Scientist: The target is an FCP1 homology domain-containing protein from Candidatus Magasanikbacteria, possibly just one domain of it: MIEKKCLFFDFDGVLLDSYNPKKNINFFNYHVGNKLPLVSGMEKVVSELADKYLLYIISSSSVSTIRSFLALHHLQNYFTKILGSENSFGKADKMKEIIVENRLVPDQCLFVTDTADDIKEAHLVGVPVLAVTWGYGRIDEISKAGPEAIINKPSEIVSWLNKI

The starting design is a 75-residue minibinder: SNMETFVYKDKNEDGEDTATVIVDENPGENPMDVAVQEFNLDDPDGREEIREFLRENALEMSEDQIEELIELIYQ

Computed backbone of the complex, before any changes:
Amino acid sequence: MIEKKCLFFDFDGVLLDSYNPKKNINFFNYHVGNKLPLVSGMEKVVSELADKYLLYIISSSSVSTIRSFLALHHLQNYFTKILGSENSFGKADKMKEIIVENRLVPDQCLFVTDTADDIKEAHLVGVPVLAVTWGYGRIDEISKAGPEAIINKPSEIVSWLNKI
Amino acid sequence: SNMETFVYKDKNEDGEDTATVIVDENPGENPMDVAVQEFNLDDPDGREEIREFLRENALEMSEDQIEELIELIYQ
């Protein structure tokens, strides 16, 4: 069993509660909108995991939006790096970049995500996946994609990592 | 300029309108050089408190842009 060092998190449907899209107003360099809710229980999980692992966000959303979300929820200091839409590569390429930068092997990493497409992206680079049920993905499609496990609440991320 | 300002509107437990104002001076830089404060919009001092926060933290915003943003927050 290879010791985990690095956790990748998807943003939409994993950290950001998937059920609260609201109208945003964007003018020049400022944005006004309704609160972006954090998935219940994730604050404690993120703070706990940051003590043992390097944490990254891998997303197709803009880095600036993700930074504002982390600031809103006081999580900004737990994450080592955010790779978003400003990074022109897909999620597989984003994870590979971090693996190479840190001189890791893929089995030292874990991707926490909610869709079958993301599981397939992770498997292109050999990164195991812990799939979550509280996001956008259909559970039958997730199961077919072959994650290491499927979990139903954020605290199970910690429990799963403690078992391996 | 790379500075970005985000405002997230909500209600508190007493049903009062709030705004969390976030100023990100260096988006995409790794240090979390972000200023964050929540304001009560039903407080009569709320506009001036937001104005002072923006003056102190959003150094690239003009006074006209600050007032425009405050009007959007209070819409």
């Amino acid at each position: 069993m290879i010791e985990k060092k690095c956790l990748f998190f998807d943003f939409d449907g994993v950290l950001l509660d998937s059920y609260n899209p609201k109208k945003n107003i964007n003018f020049f360099n400022y944005h006004v909108g309704n609160k972006l809710p954090l998935v219940s229980g994730m604050e404690k999980v993120v703070s706990e995991l940051a003590d043992k692992y390097l944490l990254y966000i891998i997303s197709s959303s803009s880095v600036s939006t993700i930074r504002s979300f982390l600031a809103l929820h006081h999580l900004q200091n737990y994450f080592t790096k955010i790779l978003g839409s400003e990074n022109s590569f897909g999620k597989a390429d984003k994870m590979k970049e971090i693996i190479v930068e840190n001189r890791l092997v893929p089995d030292q990493c874990l991707f926490v995500t909610d869709t079958a497409d993301d599981i397939k992206e992770a498997h292109l680079v050999g990164v195991p996946v812990l799939a979550v049920t509280w996001g956008y993905g259909r559970i039958d499609e997730i199961s077919k994609a072959g994650p290491e496990a499927i979990i139903n609440k954020p605290s199970e991320i910690v429990s799963w990592l403690n078992k391996i | 300029s790379n500075m970005e300002t985000f405002v997230y509107k909500d209600k508190n437990e007493d049903g009062e309108d709030t705004a969390t104002v976030i100023v990100d001076e260096n988006p995409g830089e790794n240090p979390m050089d972000v200023a964050v404060q929540e304001f009560n919009l039903d407080d009569p001092d709320g506009r001036e408190e937001i104005r002072e926060f923006l003056r102190e933290n959003a150094l690239e915003m003009s006074e006209d842009q600050i007032e425009e943003l405050i009007e959007l927050i209070y819409q």

Where do they meet?

Colleague: The binder's first strand pairs with the target strand around His31 and Gly33. Its second strand lies against the target helix bearing Arg67, Ser68, Ala71 and Leu72, and its second helix touches target Phe27 and Tyr30. All structures and binding changes here come from computation, not measurement. Each design is compared with the parent, the best one so far.

Scientist: What does N2K do, near the binder's N-terminus?

Colleague: Predicted binding is unchanged, so the parent stays. Neither asparagine nor lysine makes steady contact with the target from this loop position. Binder Glu4 loses its hydrogen bond to target His31, at no evident cost.

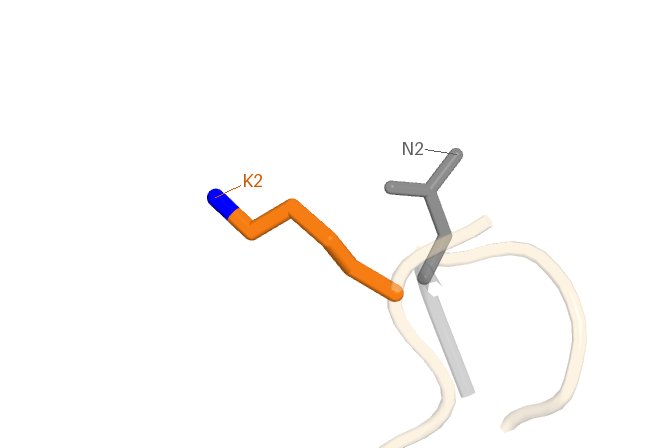
N2K, with no target residue near enough to draw; close-ups show old side chains in gray, new ones in orange and target residues in blue. In every panel, a dashed line is a polar contact in that particular model; only those that persist from model to model count as bonds in the text.

Scientist: And D10N, in the first strand?

Colleague: That underperforms in silico. Binder Asp10 forms a salt bridge with target Lys35. Asparagine is similar in size and still rests against the lysine, but it is neutral, so the lost charge pairing is the likely cause.

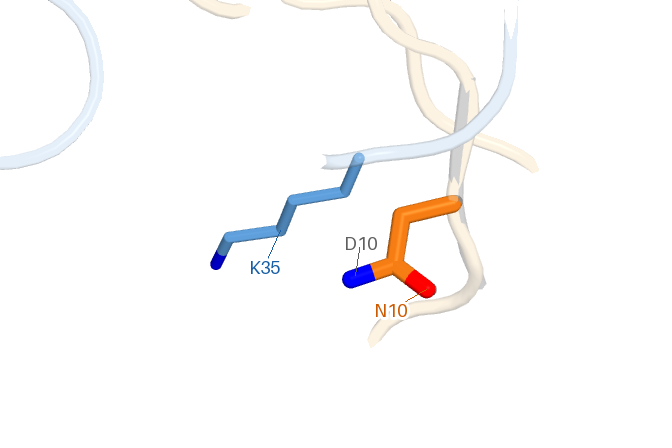
D10N beside target Lys35.

Scientist: How about I22Y, in the second strand?

Colleague: Predicted binding is greatly reduced. Binder Ile22 nestles against Ser68, Ala71 and Leu72 on the target helix, whereas the tyrosine design has no reliable placement. A long aromatic side chain is probably too bulky for that spot.

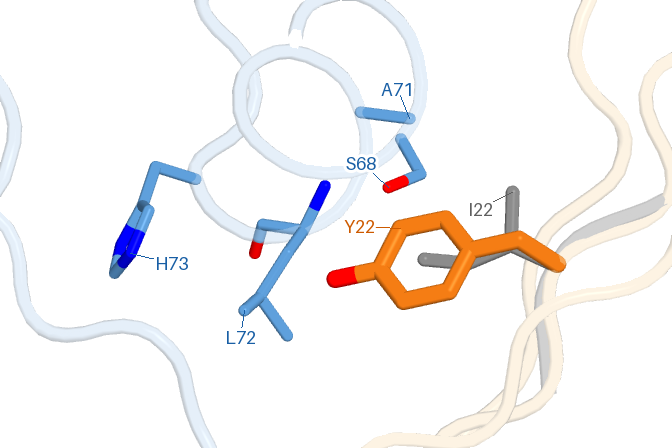
I22Y laid onto the parent's pose, with target Ser68, Ala71, Leu72 and His73.

Scientist: What if Y8W and M61F go in together?

Colleague: The pair underperforms in silico. In the parent, binder Tyr8 lies against target Asn34, Lys35, Leu36 and Leu72 and hydrogen-bonds to Ser68, while binder Met61 contacts target Tyr30. Tryptophan is larger and lacks the hydroxyl, and phenylalanine is stiffer than methionine. Either could matter, but the new pose is too uncertain to say.

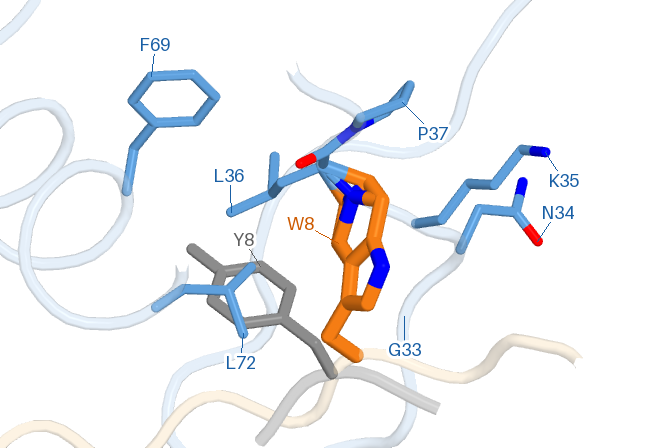
Y8W among target residues including Asn34, Lys35, Leu36 and Leu72.

Scientist: What comes of E4N, D24Y and M61I?

Colleague: They sharply reduce predicted binding, and no dependable pose emerges. The edits replace binder Glu4, which hydrogen-bonds to target His31 and Ser64; Asp24, which forms a salt bridge with target Arg67; and Met61, beside target Tyr30. Losing the salt bridge is a plausible cause, though this design cannot separate the edits.

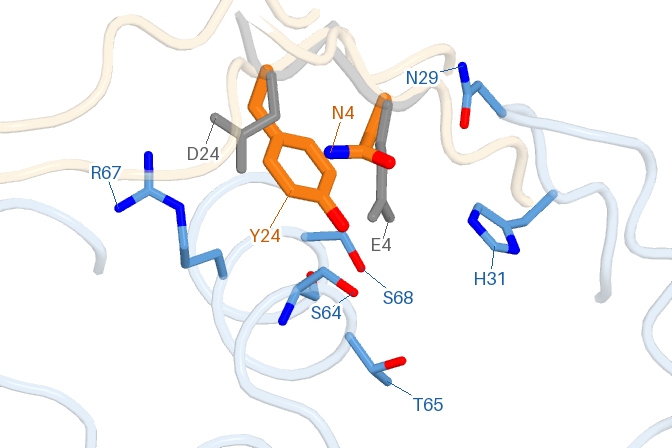
E4N and D24Y laid onto the parent's pose, near target His31, Ser64 and Arg67.

Scientist: And M3H with T5I, at the start of the first strand?

Colleague: This design outperforms in silico and becomes the parent. Binder Met3 only grazes target Asn29, whereas His3 makes a backbone hydrogen bond to it. Ile5 keeps threonine's backbone pairing with target Asn29 and His31 and adds packing against Tyr30. Isoleucine is β-branched like threonine, which suits a strand, but offers the ring a larger nonpolar surface. Elsewhere, binder Asn26 gains hydrogen bonds to target Arg67 and binder Glu4 loses its own, so neither edit can take sole credit.

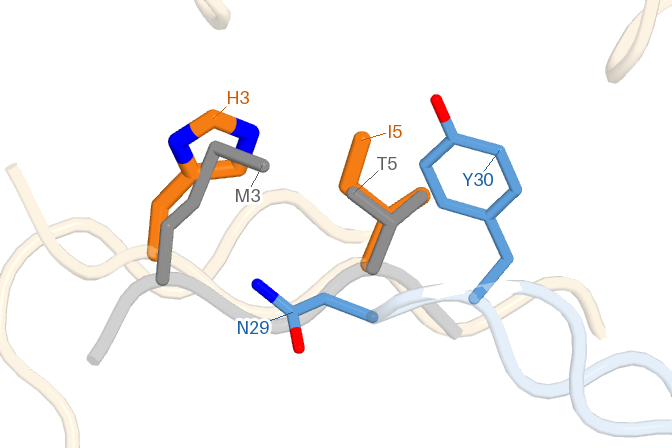
T5I and M3H with target Asn29 and Tyr30.

Scientist: What about M32Y, in the loop after the second strand?

Colleague: Predicted binding is reduced. Binder Met32 rests against target Arg67 and Gln76, but tyrosine finds no lasting contact, and nearby binder Val34 loses its packing on target Ala71 and Gln76. A flexible chain presumably fits this surface more easily than a rigid ring.

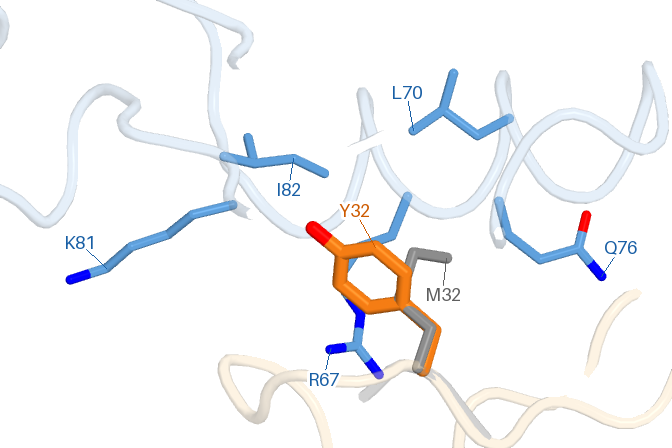
M32Y near target Arg67, Leu70 and Gln76.

Scientist: How does E68Q fare, in the second helix?

Colleague: It leaves predicted binding about level and is not carried forward. Binder Glu68 leans on target Phe27, while glutamine merely brushes Phe28. Neither the charge nor that contact seems to count for much.

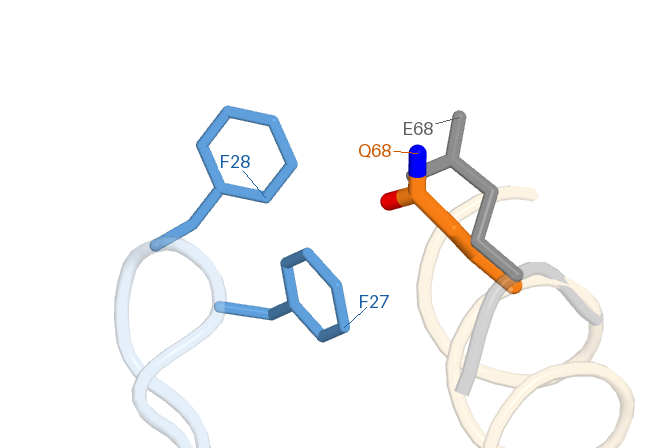
E68Q with target Phe27 and Phe28.

Scientist: And N26K, just past the second strand?

Colleague: It underperforms in silico. Binder Asn26 hydrogen-bonds to target Arg67 through both backbone and side chain, and lysine hardly reaches that residue. The edit also brings a positive charge near the arginine, which may be unfavorable.

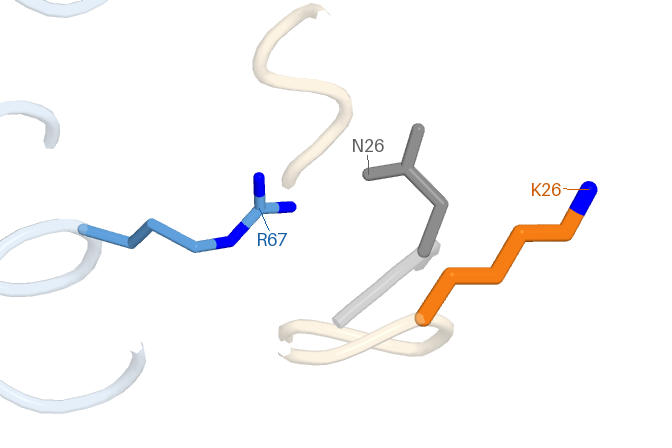
N26K beside target Arg67.

Scientist: What does N26G do at the same position?

Colleague: Predicted binding is improved, and this becomes the parent. Glycine also gives up the hydrogen bonds to target Arg67, so their loss alone is unlikely to explain the lysine result. Meanwhile, binder Asp24 gains packing on target Ser64, Glu4 regains its hydrogen bond to Ser64, and Phe6 again touches target Thr65. Those last two also return with lysine, so the contacts explain only so much. Glycine's backbone freedom may let the loop settle more comfortably.

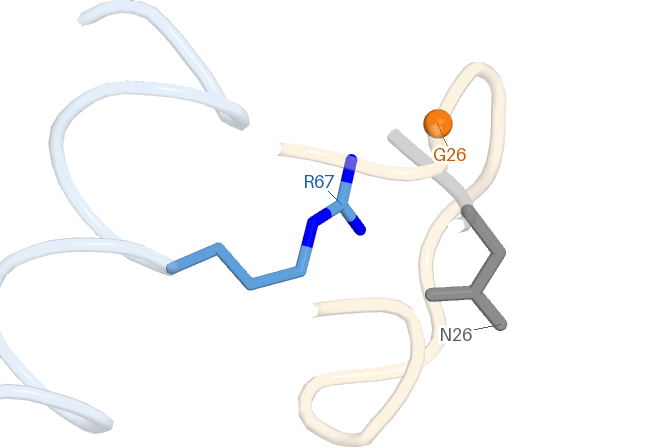
N26G beside target Arg67.

Scientist: What about P27E, next door?

Colleague: That reduces predicted binding. Neither proline nor glutamate holds a steady contact with the target, and the small rearrangements around target Arg67 don't explain the result. Proline restricts the backbone, so it may help shape this loop.

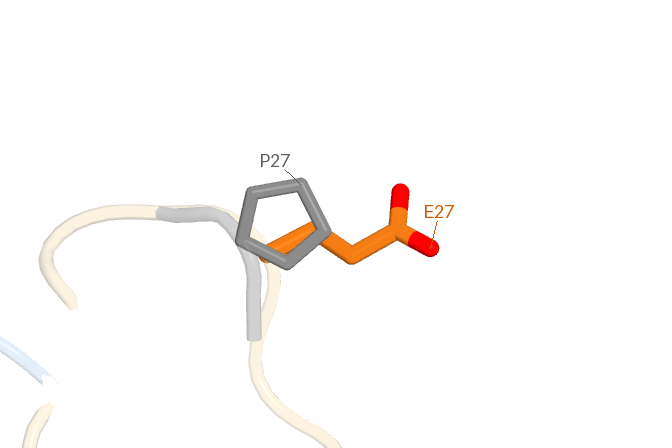
P27E, with no target residue near enough to draw.

Scientist: How do I22V, E29K and P31D do together?

Colleague: They underperform in silico by a wide margin. In the parent, binder Glu29 forms a salt bridge with target Lys81, pairs its backbone with Ile82 and hydrogen-bonds to Asn87. Lysine keeps none of that. Binder Pro31 fits against target Gln76 and the stretch from Phe79 to Ile82, which aspartate scarcely touches. The shorter Val22 retains target Ser68 and Ala71 but no longer reaches Leu72. Every edit sheds contacts, so I can't single one out.

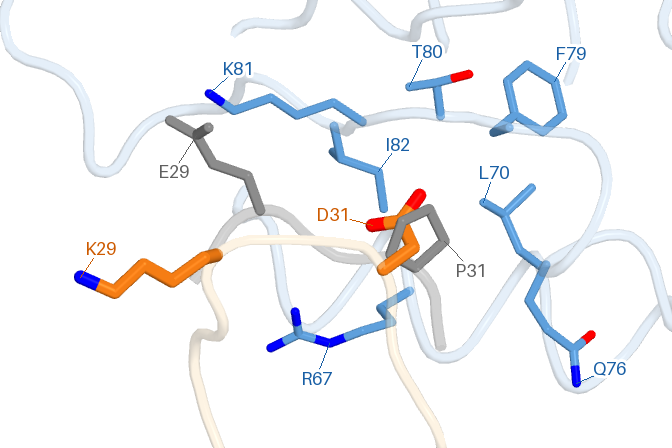
P31D and E29K near target Gln76, Phe79, Thr80, Lys81 and Ile82.

Scientist: And N2K, K9F and G26N?

Colleague: Predicted binding is much reduced. Binder Lys2, like asparagine, only skims target Asn29. Phe9, in the first strand, keeps lysine's backbone bond to target Gly33 and adds contact with Val32. Asn26 recovers its hydrogen bonds to target Arg67, while binder Glu4 and Asp24 lose their contacts with target Ser64. Undoing the glycine edit probably contributes, though the bulky phenylalanine may as well.

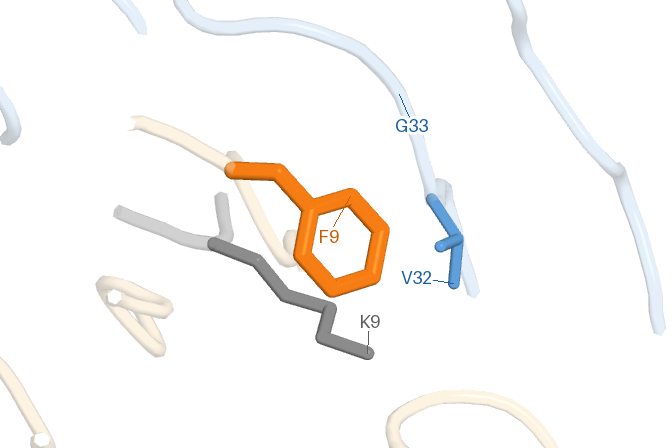
K9F with target Val32 and Gly33.

Scientist: What does D24A do by itself?

Colleague: It heavily underperforms in silico. Binder Asp24 sits against target Ser64 and forms the salt bridge with Arg67. Alanine cannot pair with that charge, and the model no longer places the binder with confidence. As a lone edit, this is good evidence that the aspartate anchors the modelled interface.

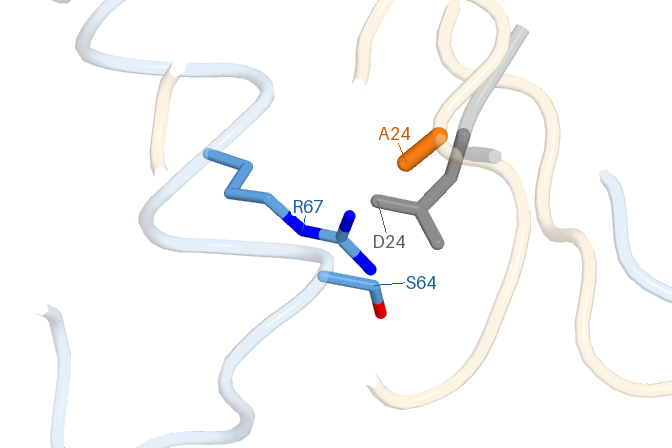
D24A with target Ser64 and Arg67.

Scientist: What about N2K, K9L and Q65E?

Colleague: Together they improve predicted binding, and all three pass into the new parent. Binder Leu9 packs against target Val32 and makes backbone bonds to Gly33 and Lys35, where lysine in the previous parent bonds only to Gly33. Binder positions 2 and 65 remain at the fringe, just brushing target Asn29 and Tyr30 respectively. Leucine beside valine is an appealing nonpolar match, but the edit isn't isolated, and the phenylalanine design also touches Val32.

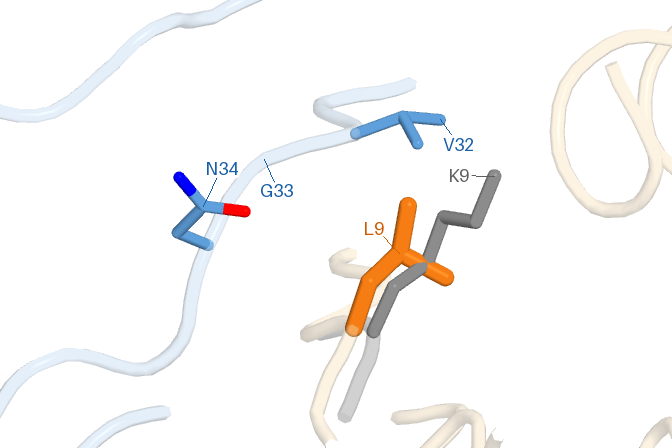
K9L with target Val32, Gly33 and Asn34.

Scientist: And H3M with M61L?

Colleague: There is a large reduction in predicted binding. In this parent, binder His3 has only a light contact with target Asn29, and binder Met61 lies on target Tyr30. Branched leucine might fit that ring less well than methionine, but with paired edits and no trustworthy pose, the cause stays open.

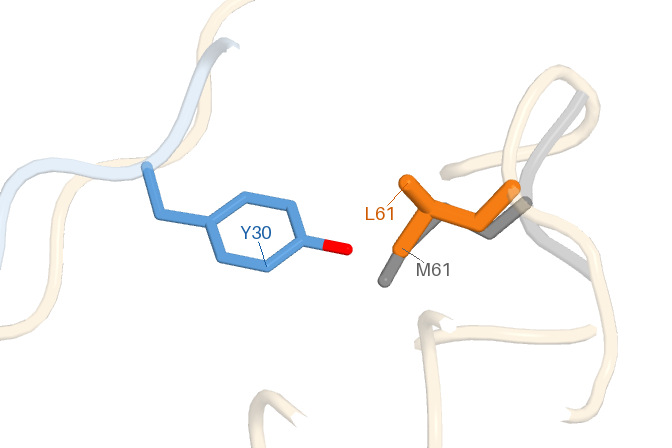
M61L beside target Tyr30.

Scientist: How about E29N, back in the loop after the second strand?

Colleague: It outperforms in silico and becomes the parent. Binder Glu29 has its salt bridge to target Lys81, but also sits near the like charge of target Glu97. Asparagine gives up the bridge and the packing on Leu83, keeps the bonds to Ile82 and Asn87, and adds a side-chain hydrogen bond to the Ile82 backbone. A neutral amide probably suits this mixed-charge patch because it can donate a hydrogen bond and avoids the repulsion.

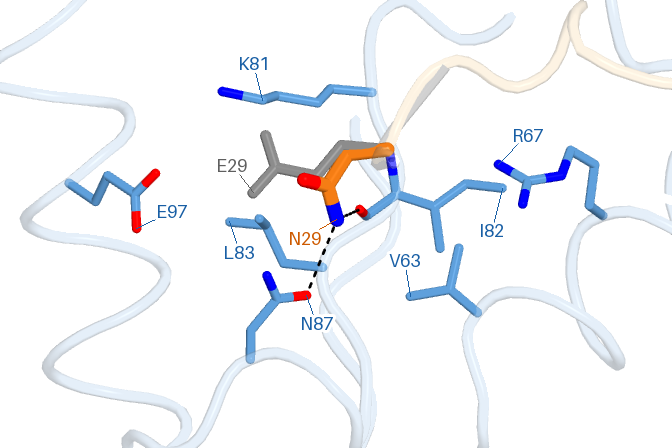
E29N among target residues including Lys81, Ile82, Asn87 and Glu97.

Scientist: What happens with H3M, I5V and N29E?

Colleague: Predicted binding is strongly reduced. Binder Met3 keeps the backbone bond to target Asn29, and Val5 keeps both the strand pairing and the contact with target Tyr30. The clearest change is at binder position 29, where glutamate holds none of asparagine's contacts with target Lys81, Ile82 and Asn87. That fits the result for E29N alone, although the other edits may add to the loss.

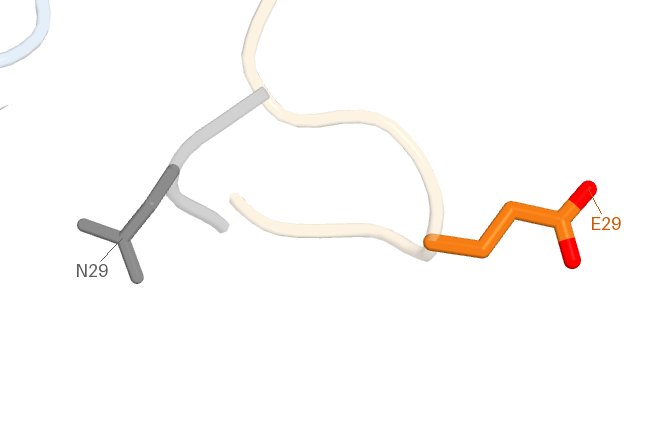
N29E, with the parent laid onto the new pose and no target residue near enough to draw.

Scientist: And I5L with L72M?

Colleague: The design underperforms in silico. Binder Leu5 still pairs with the target strand and touches Tyr30, and Met72, in the second helix, still meets target Phe27. Binder His3 loses its backbone bond to target Asn29, but the contacts otherwise explain little. Leucine's weaker preference for strands, compared with isoleucine, could play a part.

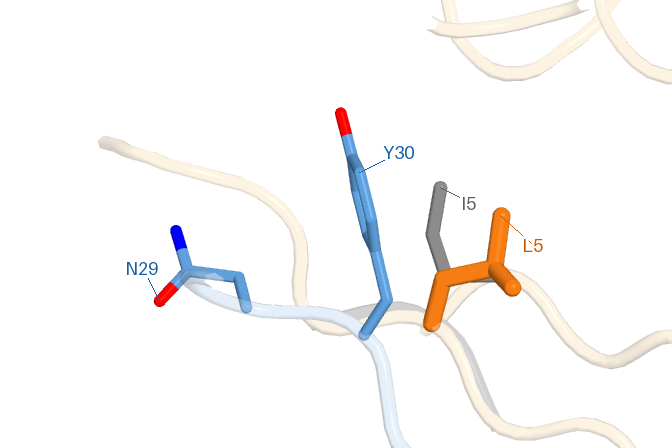
I5L with target Asn29 and Tyr30.

Scientist: Which design is best overall?

Colleague: The one from the E29N step, which carries N2K, M3H, T5I, K9L, N26G, E29N and Q65E. Its predicted binding is greatly improved over the start, and its interface is modelled with confidence. Its sequence is: SKHEIFVYLDKNEDGEDTATVIVDEGPGNNPMDVAVQEFNLDDPDGREEIREFLRENALEMSEDEIEELIELIYQ

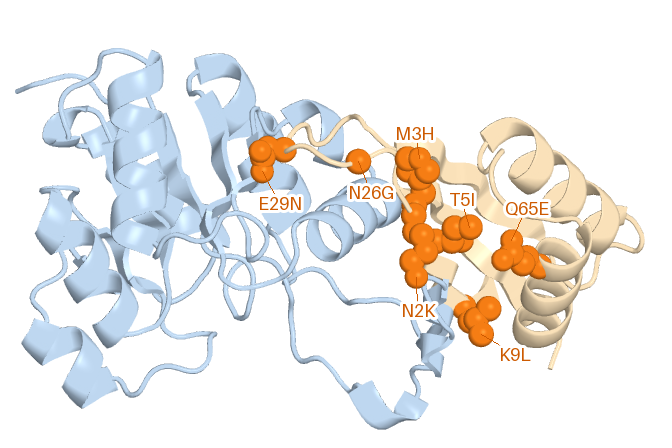
The final complex, with the target in pale blue, the binder in pale orange and side chains that differ from the start as orange spheres.

Scientist: So what does this target want from a binder?

Colleague: The predictions favor a strand that pairs with the target backbone from Asn29 to Lys35. Along it they favor nonpolar Ile5 and Leu9, facing target Tyr30 and Val32, though both enter alongside other edits. Binder Phe6 and Tyr8 bridge to the target helix, and a compact nonpolar Ile22 fits against target Ala71 and Leu72. Acidic side chains are preferred at binder positions 10 and 24, opposite target Lys35 and Arg67.

In the following binder loop, the predictions favor glycine at 26, proline at 27, a neutral asparagine at 29 to bond with target Ile82 and Asn87, and flexible methionine at 32. Binder Pro31 and Met61 also seem worth keeping, though neither is edited alone. They disfavor removing either acid, putting tyrosine at 22 or 32, and placing lysine at 26. Charge at 29 also looks unfavorable: there, a well-placed neutral side chain outperforms a salt bridge in silico.